Q: What is the target?

A: It is a STAS domain-containing protein from Streptosporangiaceae, possibly just one domain of the full protein.

Q: The target sequence is: MIVITSRETGRGTTEIAVRGDLDSVAAGELRRVLLGAGPAAVELDLSQVEFLDCAGARTLLWADGHLRAMNGTLTVVRPSRLVMRMLRLVEFDRYLSIEKVVGAGSPAPGD

The starting binder is this nanobody: QVQLQESGGGLVQAGGSLRLSCAASGSDVIIIFMGWYRQAPGKEREFVAGIVVYGHTFYADSVKGRFTISRDNDTVYLQMNSLKPEDTAVYYCAAVGLSDDGSNSKKFYWGQGTQVTVSS

Predicted complex (target, then binder):
């Protein structure tokens, strides 16, 4: 079961947190949330996402482009190592702004 | 750098069709997202349709089933069928390009817009 929450911070950012699997169904719900938001700097917290499939990854890429079109930004924060492996597998890690990867305190080349 | 040029707008009666084109010219980026947005007078710009790398498409609920986005090389098309007066707007093409020089810097581009007018 997917849960998506949204809140405004005092810094003009919108924090969106996703819990569960980010599959095709959940990706559709996330897209609907983002279409309803105004222009914003969005931090998308994936720390409670256990699984990301190709549909989820594509939706993140759409979200990046859409928020830029609305004079906002997308930053993916706290993705797990498992989520990061999927993003690297489809080569979308290069296309997204990603911060605070879980367990990445001492990054090394080729990690 | 990438330049976006829209074409295909015009006046059409309700129920009719139009096909918009957005030609991207430029040679040093990978286009990872292209989308169509529209803005009617007095309203905010809204998402219509998008296409990402490898050809996967996204649509606003208001146009799903009537509009089709597609991409052929460096041109993106929006086929608009069953047009309604509510579809009247200036339609803008947007793109995100990724530098193919190892830096992976992203740049965002807008087209100039093309007017679509649907008469009742």
């Amino acid at each position: 079961m997917i849960v998506i929450t949204s809140r405004e911070t005092g810094r003009g950012t919108t924090e969106i947190a996703v819990r569960g699997d980010l599959d095709s169904v959940a990706a559709g719900e996330l897209r609907r949330v983002l279409l309803g938001a105004g222009p914003a700097a969005v931090e998308l917290d994936l720390s409670q996402v256990e699984f990301l499939d190709c549909a989820g990854a594509r939706t993140l890429l759409w979200a990046d482009g859409h928020l830029r079109a609305m004079n906002g930004t997308l930053t993916v924060v706290r993705p797990s190592r498992l989520v990061m492996r999927m993003l690297r597998l489809v080569e979308f890690d290069r296309y997204l702004s990603i911060e605070k990867v879980v367990g990445a305190g001492s990054p090394a080349p080729g990690d | 750098q990438v330049q976006l040029q829209e074409s295909g707008g015009g006046l059409v009666q309700a129920g009719g069709s139009l096909r918009l084109s957005c030609a991207a010219s430029g040679s040093d980026v990978i286009i990872i997202f292209m989308g169509w947005y529209r803005q009617a007078p007095g309203k905010e710009r809204e998402f219509v349709a998008g296409i990402v790398v490898y050809g996967h498409t996204f649509y606003a609920d208001s146009v799903k089933g009537r509009f089709t986005i597609s991409r052929d090389n460096d041109t993106v098309y929006l086929q608009m069928n069953s047009l309604k007066p509510e579809d009247t707007a200036v339609y803008y093409c947007a793109a995100v390009g990724l530098s193919d020089d190892g830096s992976n810097s992203k740049k965002f581009y807008w087209g100039q817009g093309t007017q679509v007018t649907v008469s009742s």

Where do they meet?

A: On a mostly helical site, where the target's Trp62, His66, Phe92 and Tyr95 lie among small residues such as Gly65 and Ala69 and charged ones such as Arg31, Arg58, Asp64 and Arg68. All structures and binding effects here are computed, not measured. Numbering runs sequentially along each chain, without an antibody scheme.

Q: Each design is compared with its parent, the best so far. What does Tyr54→Phe, in the binder's CDR2 loop, do to the starting nanobody?

A: Predicted binding is reduced. Either ring rests against the target's Phe92, so the contacts don't explain why removing the hydroxyl hurts. Tyr54 stays.

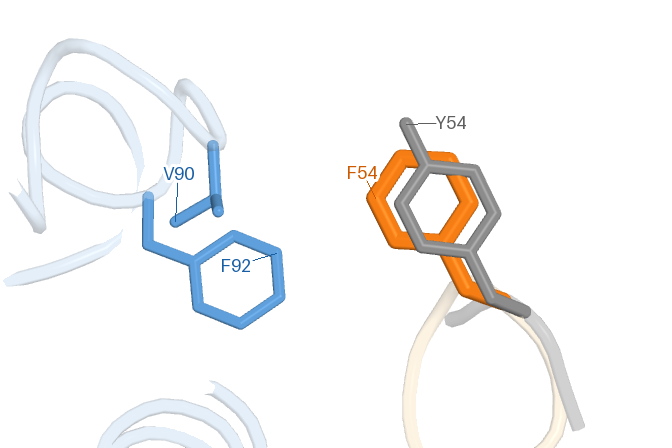
Tyr54→Phe is shown with the old side chain in gray, the new one in orange, and target Val90 and Phe92 in blue. The close-ups each come from a single predicted structure, whose polar contacts are dashed; a bond that most other predictions lack is treated as absent in the text.

Q: What about Val96→Phe in CDR3?

A: Predicted binding is essentially unchanged. Valine only grazes the target's Gly65 and Arg68, while the larger ring presses against both and against Asp64. Other contacts shift too: binder Ile32 reaches target Leu61, but binder Tyr37 loses target Met70. Gains and losses may cancel, and the swap is not kept.

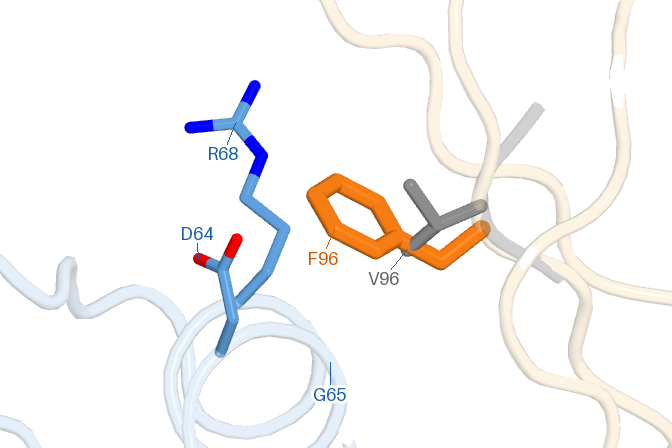
Val96→Phe is shown beside target Asp64, Gly65 and Arg68.

Q: How does Val52→Trp in CDR2 fare together with Lys106→Asp in CDR3?

A: This design is a far poorer predicted binder, with no reliable placement on the target. In the parent, Val52 sits against target Leu61 and Trp62, while Lys106 forms a salt bridge with target Asp64. Tryptophan may be too bulky, and aspartate would face a like charge, but their effects can't be separated.

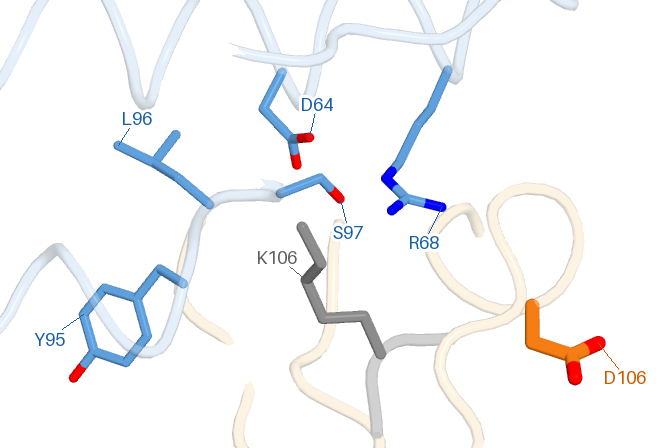
Lys106→Asp is overlaid on the parent's pose, with target Asp64, Arg68 and Tyr95.

Q: And Phe58→Tyr in CDR2?

A: The modelled interaction gets much weaker. The parent's Phe58 nestles among the target's Arg31, Arg58, Thr59 and Trp62, whereas the variant's position is uncertain. Perhaps that space has no room or hydrogen-bond partner for an added hydroxyl.

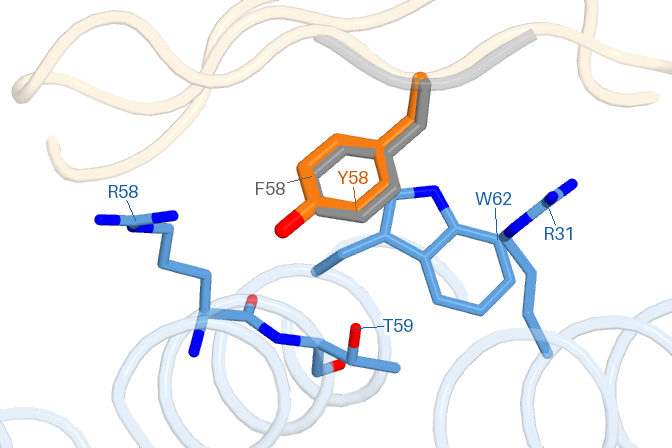
Phe58→Tyr is overlaid on the parent's pose, among target Arg31, Arg58, Thr59 and Trp62.

Q: What happens with Phe33→Pro in CDR1?

A: It is predicted to be severely damaging. Phe33 covers the target's Gly65, where the lack of a side chain lets a ring approach the helix closely. The proline design has no dependable bound structure, plausibly because it removes that cover and constrains the binder's backbone.

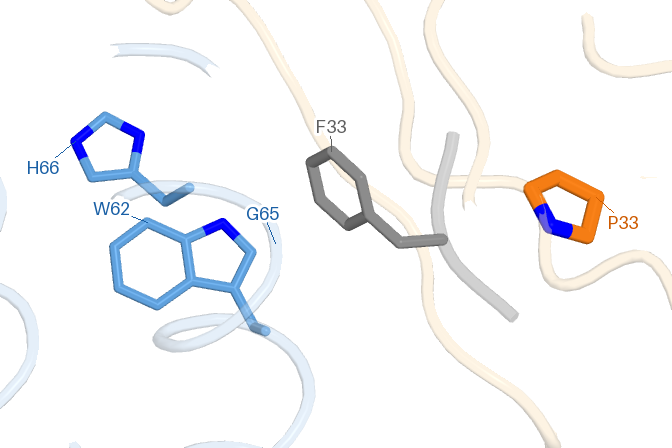
Phe33→Pro appears with target Trp62, Gly65 and His66.

Q: How about Asn104→Leu in CDR3?

A: It underperforms badly in silico. Asparagine only brushes the target's Arg94, yet the leucine design cannot be placed with confidence. So faint a contact doesn't explain the loss, though an effect on loop shape is possible. The starting nanobody remains the parent.

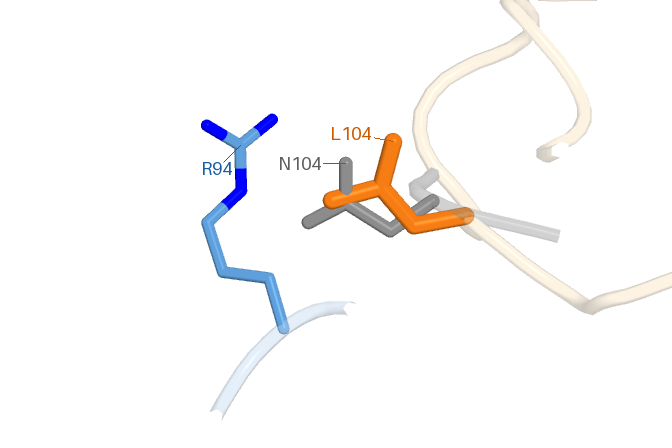
Asn104→Leu is overlaid on the parent's pose near target Arg94.

Q: What does His56→Phe do in CDR2?

A: Predicted binding is improved, and this design becomes the parent. Histidine lies against the target's Arg58 and hydrogen-bonds to it; phenylalanine gives up the bond but keeps the packing. Arginine offers a hydrocarbon stem and a flat, charged tip, which may suit a benzene ring better than a polar one.

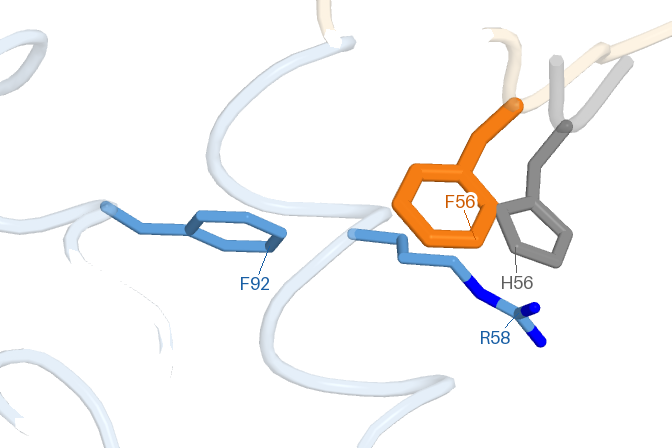
His56→Phe is shown with target Arg58 and Phe92.

Q: On that parent, what is the effect of Phe58→Leu in CDR2?

A: It makes a much poorer predicted binder. Phenylalanine fits against target Arg31, Arg58, Thr59 and Trp62, but no trustworthy arrangement emerges with leucine. Being hydrophobic is apparently not enough here.

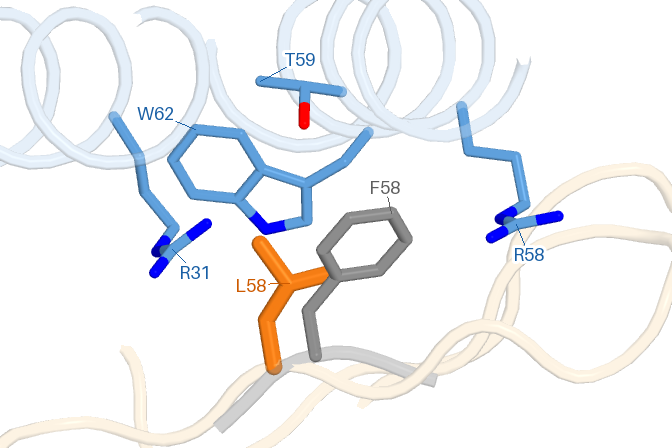
Phe58→Leu is drawn among target Arg31, Arg58, Thr59 and Trp62.

Q: And Asp101→Ser in CDR3?

A: The swap is predicted to be tolerated, with no clear gain. Neither side chain has a lasting contact with the target, which probably explains why losing the charge matters so little. The parent keeps Asp101.

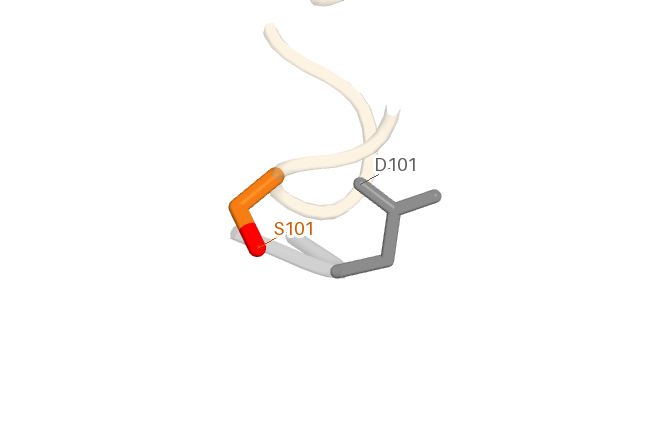
Asp101→Ser is shown with the parent overlaid on the new pose and no target residue near enough to draw.

Q: What comes of Phe58→Met in CDR2?

A: Predicted binding is sharply reduced. Methionine still reaches the target's Arg31 and Trp62 but loses the ring's contacts with target Arg58 and Thr59. Binder Val53 also parts from target Tyr95. A slim, flexible chain seems unable to fill the space as a broad ring does.

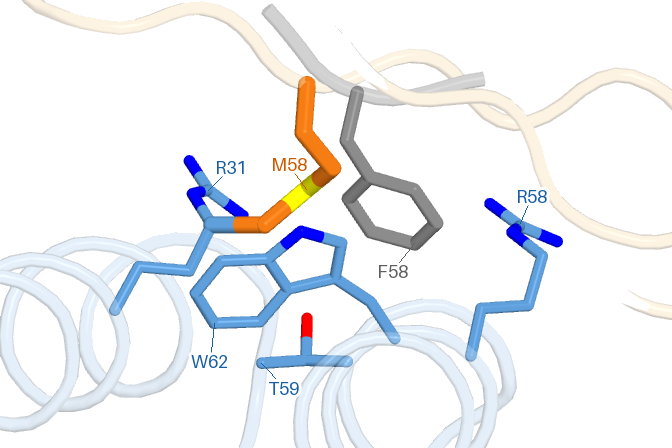
Phe58→Met appears with target Arg31, Arg58, Thr59 and Trp62.

Q: How does Lys106→Met in CDR3 compare with the parent?

A: The modelled interaction gets far weaker. Methionine stays against the target's Arg68 and removes a like-charge pairing there, but it loses lysine's salt bridge to target Asp64 and its hydrogen bond to the backbone of target Tyr95. As the side chains are similar in length, the charged tip is probably what counts.

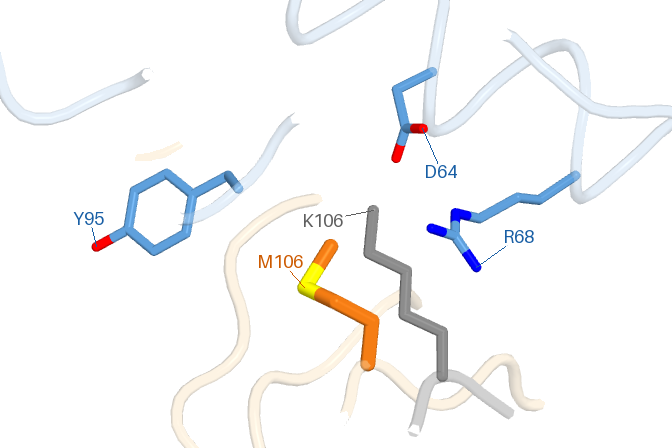
Lys106→Met is shown beside target Asp64, Arg68 and Tyr95.

Q: What about Val53→Glu with Phe56→Leu, both in CDR2?

A: The pair is predicted to be highly damaging. Valine leans on the target's Tyr95, whereas glutamate finds no stable partner, and leucine only skims target Arg58, where phenylalanine sits snugly. Binder Val96 also loses target Arg68. Thinner packing is a likely cause, though neither swap can be singled out, and neither is kept.

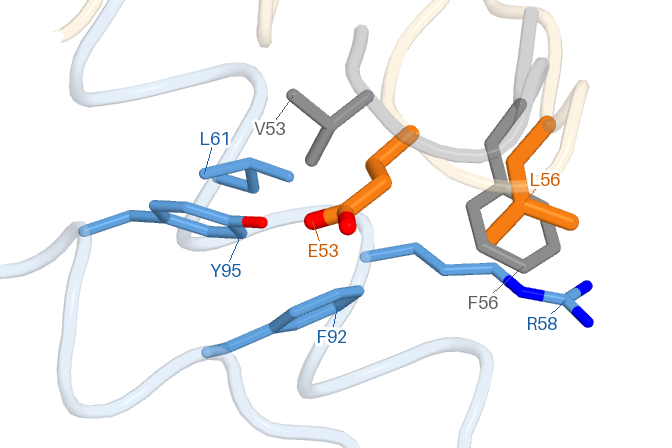
Val53→Glu and Phe56→Leu are drawn with target Arg58, Leu61, Phe92 and Tyr95.

Q: What happens with Lys107→Ser in CDR3?

A: This design outperforms the parent in silico and replaces it. Neither residue holds a contact with the target, so the effect looks indirect. Binder Val96 now meets target Gly65, and binder Trp110 hydrogen-bonds to the backbone of target Ala69, which binder Phe108 no longer touches. The loop may settle differently, or less positive charge may suit this arginine-rich site.

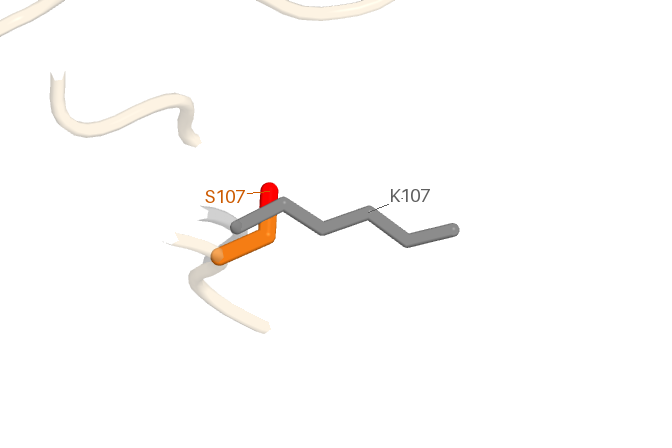
Lys107→Ser is shown with no target residue close enough to draw.

Q: With Ser107 in place, what does Phe58→Leu do in CDR2?

A: Predicted binding is again greatly reduced. Like methionine, leucine keeps target Arg31 and Trp62 but misses target Arg58 and Thr59. Farther off, binder Tyr54 loses target Tyr95, and binder Trp110 loses its hydrogen bond. Taken with the tyrosine design, this suggests a need for a flat ring without a polar tip.

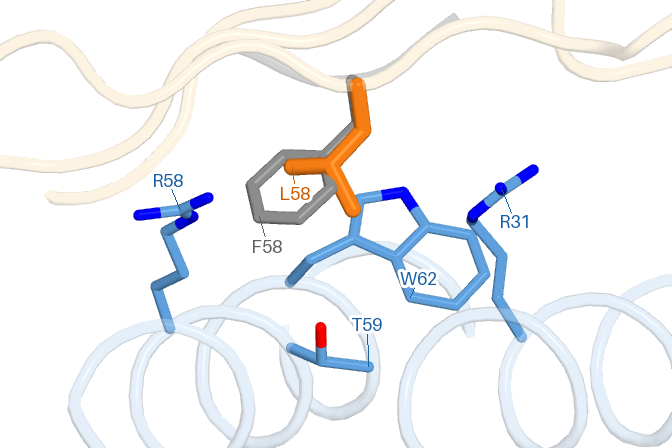
Phe58→Leu appears beside target Arg31, Arg58, Thr59 and Trp62.

Q: And Phe33→Tyr in CDR1?

A: The modelled interaction is about as strong as before. Tyrosine still covers the target's Gly65 and also touches its His66, to no evident benefit. Given the proline result, keeping a ring here may matter more than extending it. The parent retains Phe33.

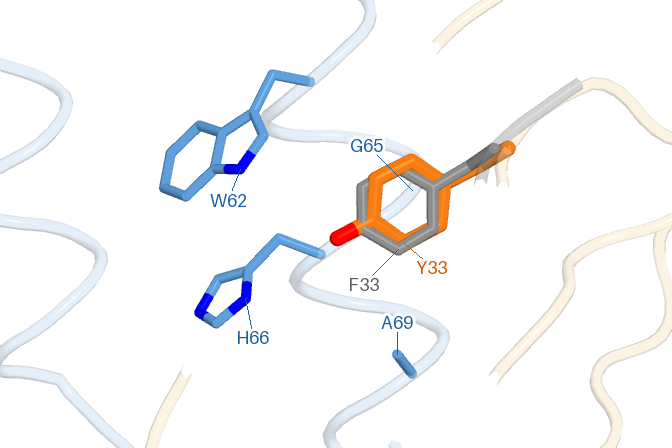
Phe33→Tyr is shown with target Trp62, Gly65, His66 and Ala69.

Q: How does Ile32→Thr in CDR1 fare together with Phe108→Gly in CDR3?

A: The design is a better predicted binder, and both swaps are kept. Threonine, branched like isoleucine, preserves the contact with target Tyr95. Phe108 lies against target Arg68 and Asn71, while glycine merely grazes that arginine.

Elsewhere, binder Val96, Lys106 and Trp110 gain packing against target Ala69, Asp64 and Met70, respectively. The like-charge pairing of binder Lys106 with target Arg68 disappears, as does binder Leu98's contact with target Tyr95. Removing a bulky ring may let its neighbors settle closer, but neither swap can be credited alone.

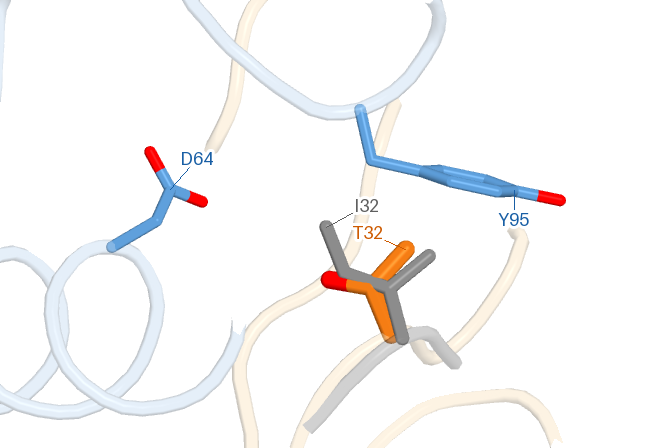
Ile32→Thr is drawn with target Asp64 and Tyr95.

Q: Which design is best overall?

A: The one carrying Ile32→Thr, His56→Phe, Lys107→Ser and Phe108→Gly. It is a far better predicted binder than the starting nanobody, and its interface is modelled with confidence.

Its sequence is: QVQLQESGGGLVQAGGSLRLSCAASGSDVIITFMGWYRQAPGKEREFVAGIVVYGFTFYADSVKGRFTISRDNDTVYLQMNSLKPEDTAVYYCAAVGLSDDGSNSKSGYWGQGTQVTVSS

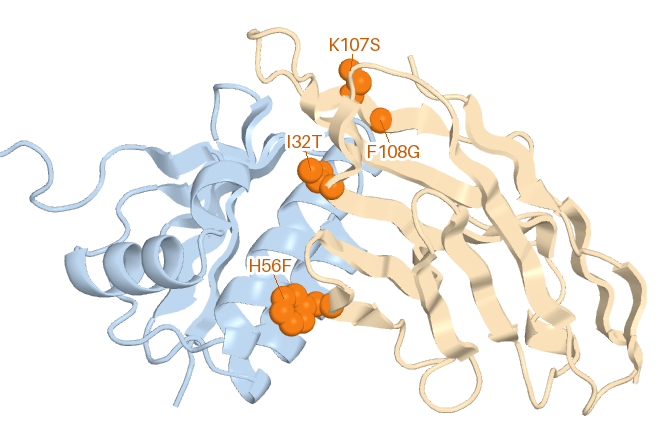
The whole final complex is shown with the target in pale blue, the binder in pale orange, and side chains that differ from the start as orange spheres.

Q: So what does this target want from a binder?

A: The predictions most clearly favor phenylalanine at binder position 58, set among target Arg31, Arg58, Thr59 and Trp62, and lysine at 106, reaching target Asp64 and the Tyr95 backbone. Around these, they favor aromatic rings on the binder: phenylalanine at 56 against target Arg58, tyrosine at 54 against target Phe92 and Tyr95, and either ring at 33 over target Gly65.

The best design also keeps compact valines at 52 and 53 and has small residues at 107 and 108, although Gly108 is assessed only alongside Thr32. Its framework residues Tyr37, Phe47 and Trp110 extend the modelled interface, and its Asp61 pairs with target Arg32, but no swap tests their importance.

The predictions argue against leucine, methionine or tyrosine at binder position 58, loss of the positive charge at 106, proline at 33 and leucine at 104. They also disfavor Val52→Trp with Lys106→Asp, and Val53→Glu with Phe56→Leu. Extra contact alone, as with phenylalanine at 96, brings no predicted gain; what they favor is well-fitted rings and a well-placed lysine.